# Fitting a nanobody to a helical surface of a Synechococcus regulator

How can a binder cover greasy side chains that lie among charged ones? Burying nonpolar surface is favorable, but taking water away from a charge is costly unless a partner replaces it. A putative transcriptional regulator from Synechococcus sp. PCC 7502 poses this problem, with helices that display leucines beside lysine, arginine and glutamate.

Target sequence: MVTSHQSAKLIKELRYRLGMTQEQFAVQLGVTVSAVNRWENGKVQPSPLALRAMEYLANKDHAMADA

Starting nanobody: QVQLVESVGGLVQPGDSLRLSCAASGPNFRRYEMAWFRQVPGKEREFVSHIGVGGVTNYADSVEGRFTISRDSAKRTVYLQMNTLAPEDTAAYYCAASLRFSFSVDRDSSYDSWGQGTLVTVSS

Here is the predicted structure of the unmutated complex.
Amino acid sequence: MVTSHQSAKLIKELRYRLGMTQEQFAVQLGVTVSAVNRWENGKVQPSPLALRAMEYLANKDHAMADA
Amino acid sequence: QVQLVESVGGLVQPGDSLRLSCAASGPNFRRYEMAWFRQVPGKEREFVSHIGVGGVTNYADSVEGRFTISRDSAKRTVYLQMNTLAPEDTAAYYCAASLRFSFSVDRDSSYDSWGQGTLVTVSS
């Protein structure tokens, strides 16, 4: 459902939430910095595998929920 | 566990505006992905709008430009400002939330907490 433009906004916000540069984010995901840059500028939609990897990275911090 | 309570909706005329609010009780409000969905009786629930933890917003094509989602973390409340309302906007509106991030922001399966819904009627 999410377009490459909509994904771009979400990816950038995720990276900022994680406190990572594009280079650090790329290393964590096993992709090139250029791929991250293209995702964040809305030039290409990430693969389903890349999206799942980003969701994993986003959600692993919930294991230590404060509540 | 978050509990979500929508404001009272209403009956309005075409062209009117209405603001819905969704009060969240419980801890960790700032960590919730939040959304609005709506449902016309007899039809499937449809995505209206989403606001992410970091403030990114997304809208269904049918409401983009007319509706605005926002969040007030101090009040633990999410709002839906609905402008230029039309009869096709008539529906029960539901607030939804999740601690889990998903790129499928427009799918009801991405959200695990739901309000009971509030009716908005736009007359002809």

Residues are numbered sequentially along each chain, without an antibody numbering scheme. All structures and changes in binding come from computation, not experiment. Every mutation is made in the nanobody's running best, initially the starting design.

## L99R

In CDR3, L99 makes a backbone hydrogen bond to the target's H62. Does swapping in arginine matter?

Prediction: Binding is essentially unchanged. R99 keeps the bond, which needs no particular side chain. Leucine stays.

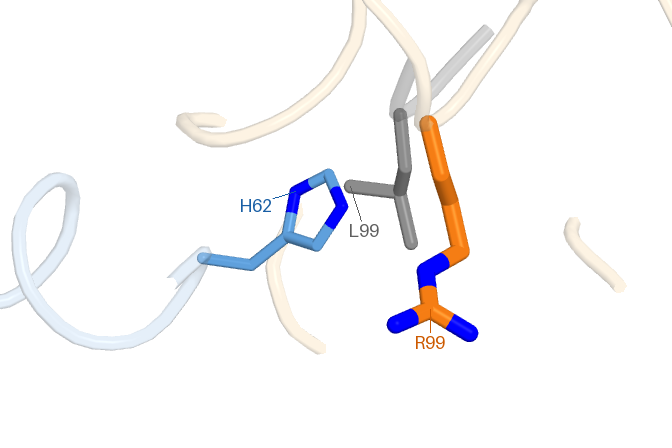
L99R beside H62, with the old side chain gray, the new one orange and target residues blue. Dashes in these pictures mark polar contacts in a single prediction; a bond that most other predictions lack is treated as absent in the text.

## F103E

F103, in CDR3, nestles among the target's L10, I11, L51, M54 and E55, and its backbone hydrogen-bonds to E55. What happens with glutamate here?

Prediction: The variant is expected to be a far weaker binder. It cannot be placed reliably on the target, probably because a carboxylate suits neither the greasy pocket nor nearby E55.

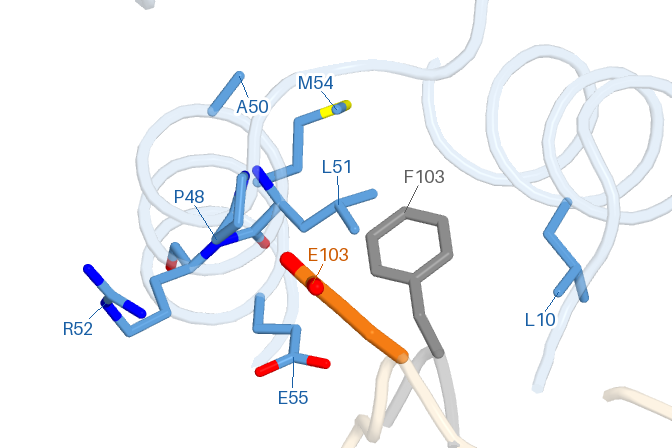
F103E overlaid on the earlier design's pose, near the target's L10, L51, M54 and E55.

## V105I

V105, also in CDR3, only grazes the target's L10. What does one more carbon do?

Prediction: Binding is improved, and V105I joins the running best. I105 rests against the target's V2 and L10, so extra reach likely buries more nonpolar surface. In CDR2, N58 and the backbone of Y59 also gain contact with the target's Q6.

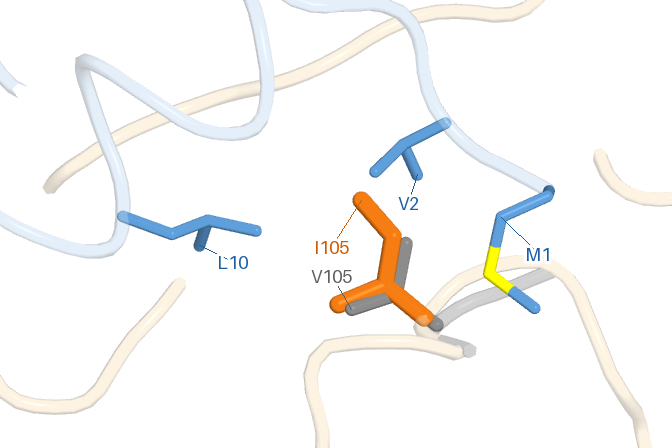
V105I with the target's M1, V2 and L10.

## F103K

F103 still occupies the pocket lined by the target's L10, I11, L51, M54 and E55. How does lysine fare?

Prediction: This is a much poorer predicted binder, with no trustworthy bound arrangement. Despite the acidic E55, the pocket seems to reject either sign of charge.

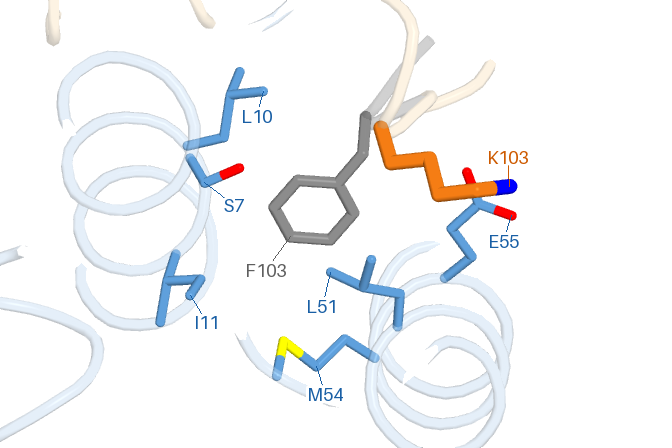
F103K among the target's L10, I11, L51, M54 and E55.

## R100T

CDR3's R100 leans against the target's N59. What follows from shortening it to threonine?

Prediction: Binding holds about level. T100 merely brushes the target's N59 and H62, suggesting that arginine's contact contributes little. The running best keeps R100.

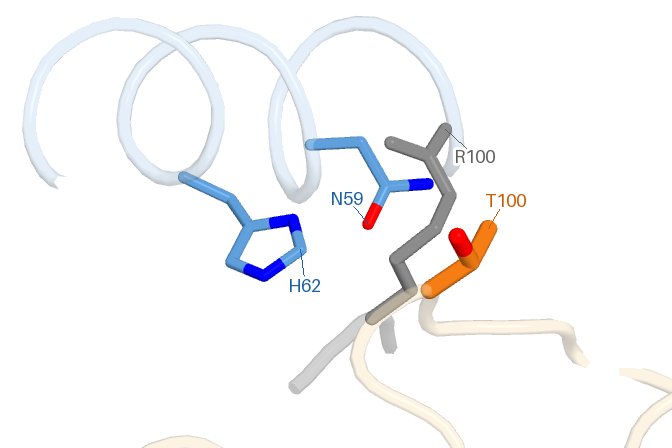
R100T near the target's N59 and H62.

## L99R with I105 present

In the running best, L99 only skims the target's N59 and H62. What does arginine do in this setting?

Prediction: Binding is about the same, and the mutation is not kept. R99 makes no lasting contact with the target, consistent with a position at the edge of the interface.

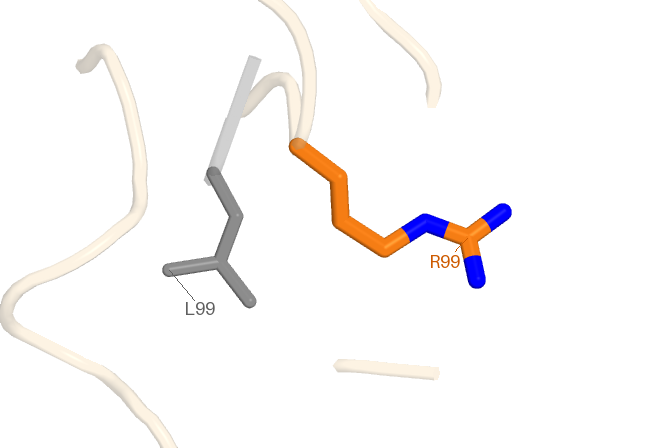
L99R, with no target residue close enough to draw.

## F103Y

Tyrosine adds a hydroxyl to the F103 ring, which contacts the target's L10, I11, L51, M54 and E55. How much can one oxygen matter?

Prediction: Binding is sharply reduced. Y103 keeps the same partners and backbone bond, and the nanobody even gains contacts elsewhere, so contacts alone do not explain the loss. One possibility is the cost of burying a polar hydroxyl in a nonpolar pocket.

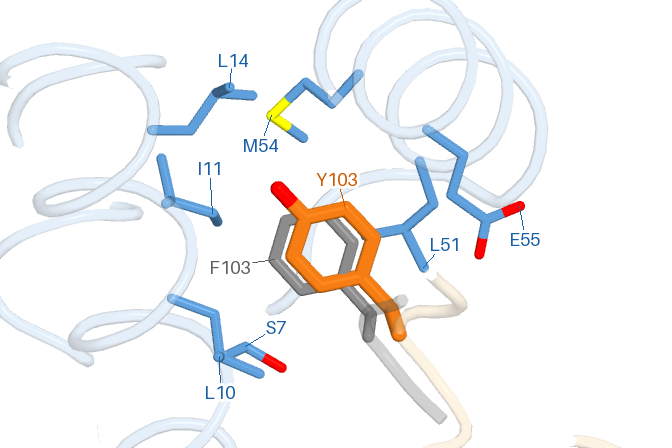
F103Y with the target's L10, I11, L14, L51, M54 and E55.

## N58L

N58, in CDR2, lies against the target's Q6. What if leucine replaces this similarly sized but polar residue?

Prediction: The variant is a better predicted binder and becomes the running best. L58 contacts the target's Q6, K9 and L10, plausibly covering both that leucine and the carbon stems of the polar side chains. A salt bridge also appears between the nanobody's E33 and the target's R17.

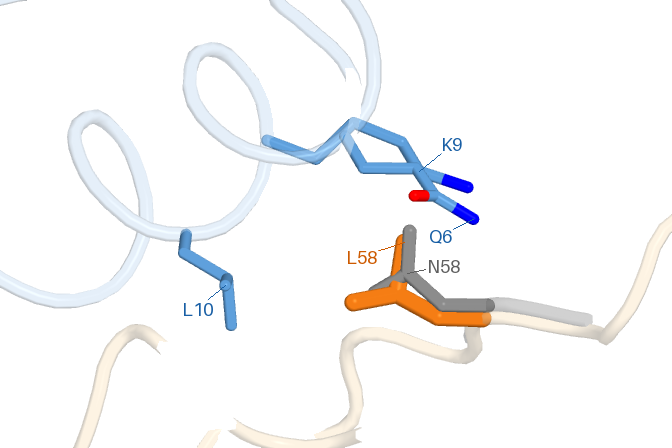
N58L beside the target's Q6, K9 and L10.

## L58I

L58 now spans the target's Q6, K9 and L10. Does moving its branch point, as in isoleucine, make a difference?

Prediction: Binding changes little. I58 meets the same residues, so either branched shape appears to fit. Leucine is retained.

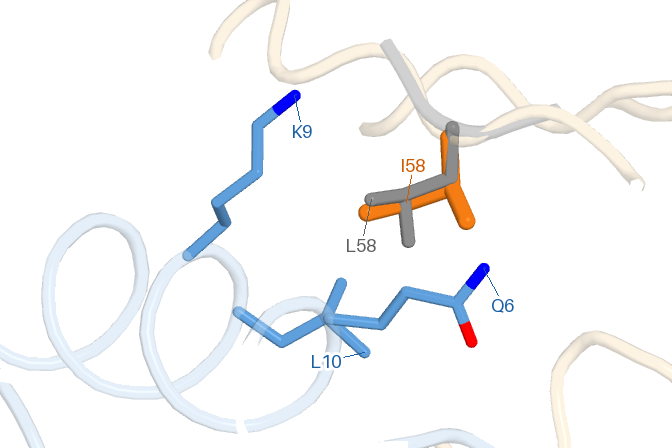
L58I against the target's Q6, K9 and L10.

## G54I

G54, in CDR2, hydrogen-bonds through its backbone to the target's E13. What comes of adding an isoleucine side chain?

Prediction: Binding is effectively unchanged, and glycine stays. I54 keeps the bond and lies against the target's E13, Y16 and R17. Any benefit may be offset as the nanobody's E33 comes near the like-charged E13.

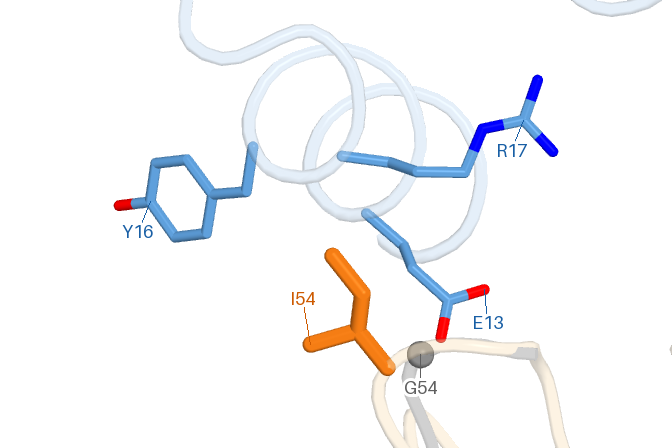
G54I with the target's E13, Y16 and R17.

## F101K

CDR3's F101 contacts the target's L10, L14, E55 and A58, with a backbone hydrogen bond to N59. How does lysine compare?

Prediction: A far weaker binder is expected. K101 forms a salt bridge with the target's E13 and keeps A58 and the backbone bond, but gives up L10, L14 and E55. The bridge from the nanobody's E33 to R17 also goes. The new ion pair apparently cannot replace a buried ring.

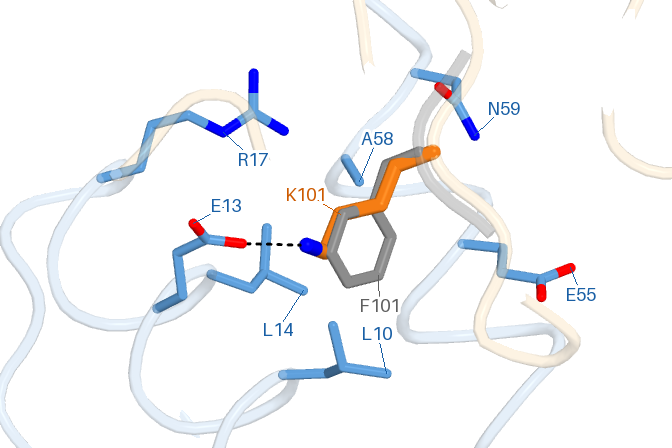
F101K among the target's L10, E13, L14, E55, A58 and N59.

## L58D

L58 touches the target's Q6, L10 and positively charged K9. What would aspartate do there?

Prediction: Binding falls steeply. D58 pairs with K9 but loses leucine's packing, while the nanobody's E33 loses its bridge to R17 and I105 loses the target's V2. Nonpolar cover seems worth more here than an exposed salt bridge.

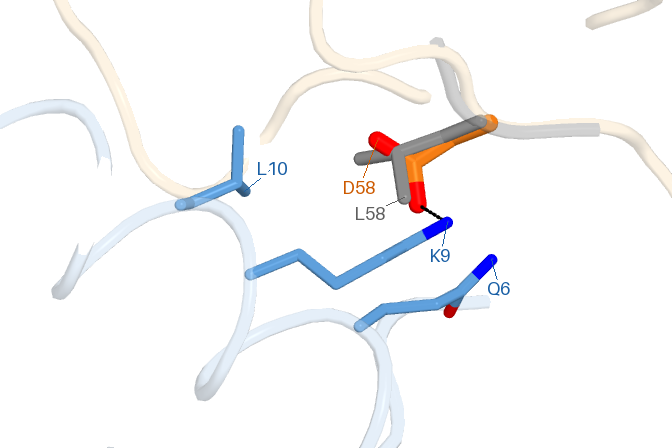
D58, from L58D, near the target's Q6, K9 and L10.

## F101I

The F101 ring meets the target's L10, L14, E55 and A58. Is isoleucine, nonpolar but smaller, equivalent?

Prediction: It gives a poorer predicted binder. I101 keeps the backbone bond and touches the target's A58 and H62, but misses L10, L14 and E55. The nanobody's R31 gains contacts, while the E33 salt bridge and the bonds from G54 and G55 to the target's E13 vanish. As with lysine, losing the ring's broad coverage is the likely cause.

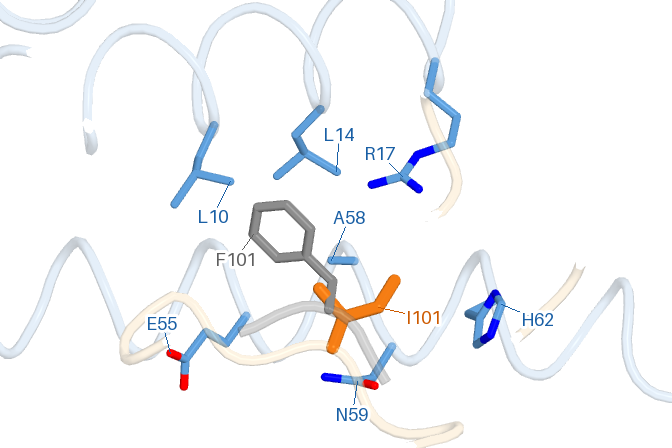
F101I with the target's L10, L14, E55, A58, N59 and H62.

## R100K

R100 now makes only glancing contact with the target's N59. What changes with lysine?

Prediction: Binding stays much as it was, so arginine remains. K100 just brushes the target's N59 and H62. Together with the threonine variant, this suggests that the side chain matters little.

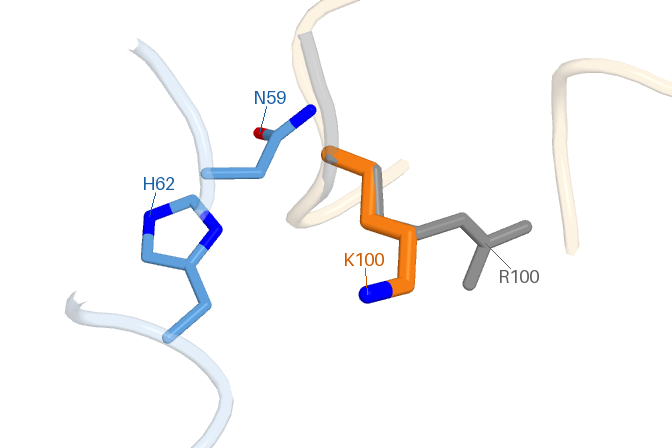
R100K beside the target's N59 and H62.

## V56Y

CDR2's V56 sits against the target's K9 and E13. What does a large tyrosine bring?

Prediction: This variant is expected to bind much more weakly. Y56 also reaches the target's L10, but the nanobody's G55 loses its backbone bond to E13 and L58 loses contact with K9. The ring probably nudges the loop out of place.

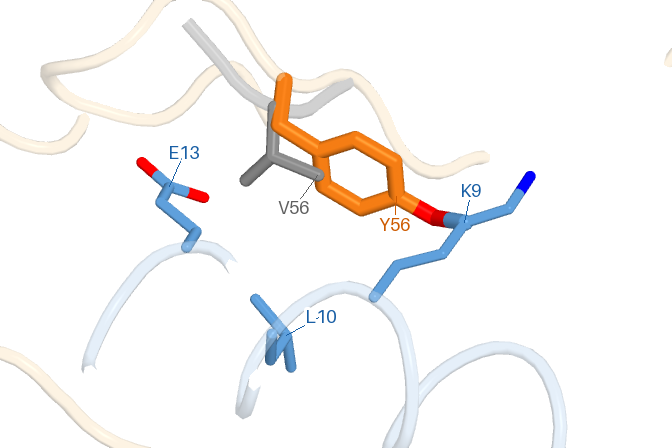
V56Y among the target's K9, L10 and E13.

## L58M

Methionine is nonpolar like L58, but unbranched. How does it do against the target's Q6, K9 and L10?

Prediction: Binding is reduced. M58 touches the same residues, but neighboring Y59 loses its backbone bond to the target's Q6. A flexible chain may hold this stretch less firmly than leucine or isoleucine.

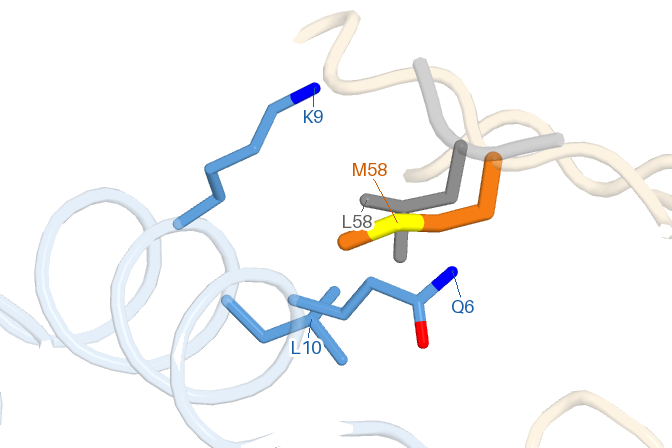
L58M against the target's Q6, K9 and L10.

## V53R

V53, in CDR2, rests against the target's R17. What happens when one arginine faces another?

Prediction: Binding is about unchanged, and valine stays. R53 maintains the contact despite the like charges, perhaps because water screens their flexible tips.

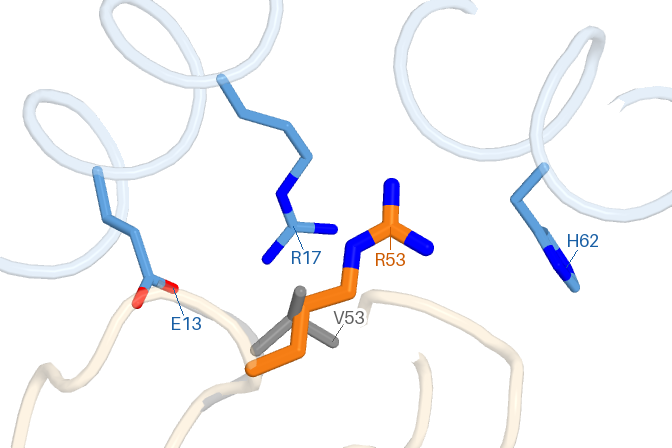
V53R near the target's E13, R17 and H62.

## G52V

G52, in CDR2, hardly reaches the target's E13. What is the effect of valine?

Prediction: There is no appreciable change in binding, and glycine is kept. V52 presses against E13, but the nanobody's G55 loses its backbone bond to that residue, so the effects may cancel.

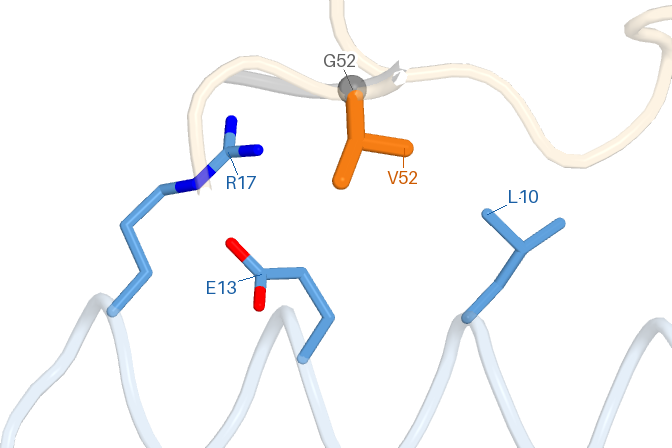
G52V with the target's L10, E13 and R17.

## What the target wants from a binder

The best design carries V105I and N58L. It is a far better predicted binder than the starting nanobody, and its interface is modelled with confidence.

Final nanobody: QVQLVESVGGLVQPGDSLRLSCAASGPNFRRYEMAWFRQVPGKEREFVSHIGVGGVTLYADSVEGRFTISRDSAKRTVYLQMNTLAPEDTAAYYCAASLRFSFSIDRDSSYDSWGQGTLVTVSS

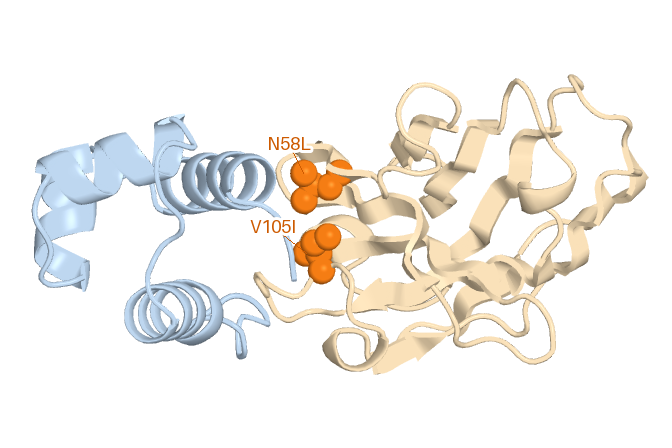
The final complex, with the target pale blue, the nanobody pale orange and the side chains changed from the start as orange spheres.

The predictions favor nonpolar side chains gathered around the target's L10. In CDR3, phenylalanine at 103 fills the pocket formed with I11, L51 and M54, and phenylalanine at 101 extends the cover to L14 and A58. Isoleucine at 105 reaches the target's V2.

In CDR2, they favor leucine or isoleucine at 58 and a compact valine at 56. The backbone handles the polar partners, with G54 and G55 bonding to the target's E13, T57 to K9 and Y59 to Q6. Positions 52, 53, 54, 99 and 100 tolerate the mutations tried without a clear predicted gain.

The predictions argue against charge at 101 or 103, a hydroxyl on the ring at 103, isoleucine at 101, tyrosine at 56, and aspartate or methionine at 58. At this site, neither a new salt bridge nor an extra contact is expected to help if it displaces well-fitted nonpolar packing.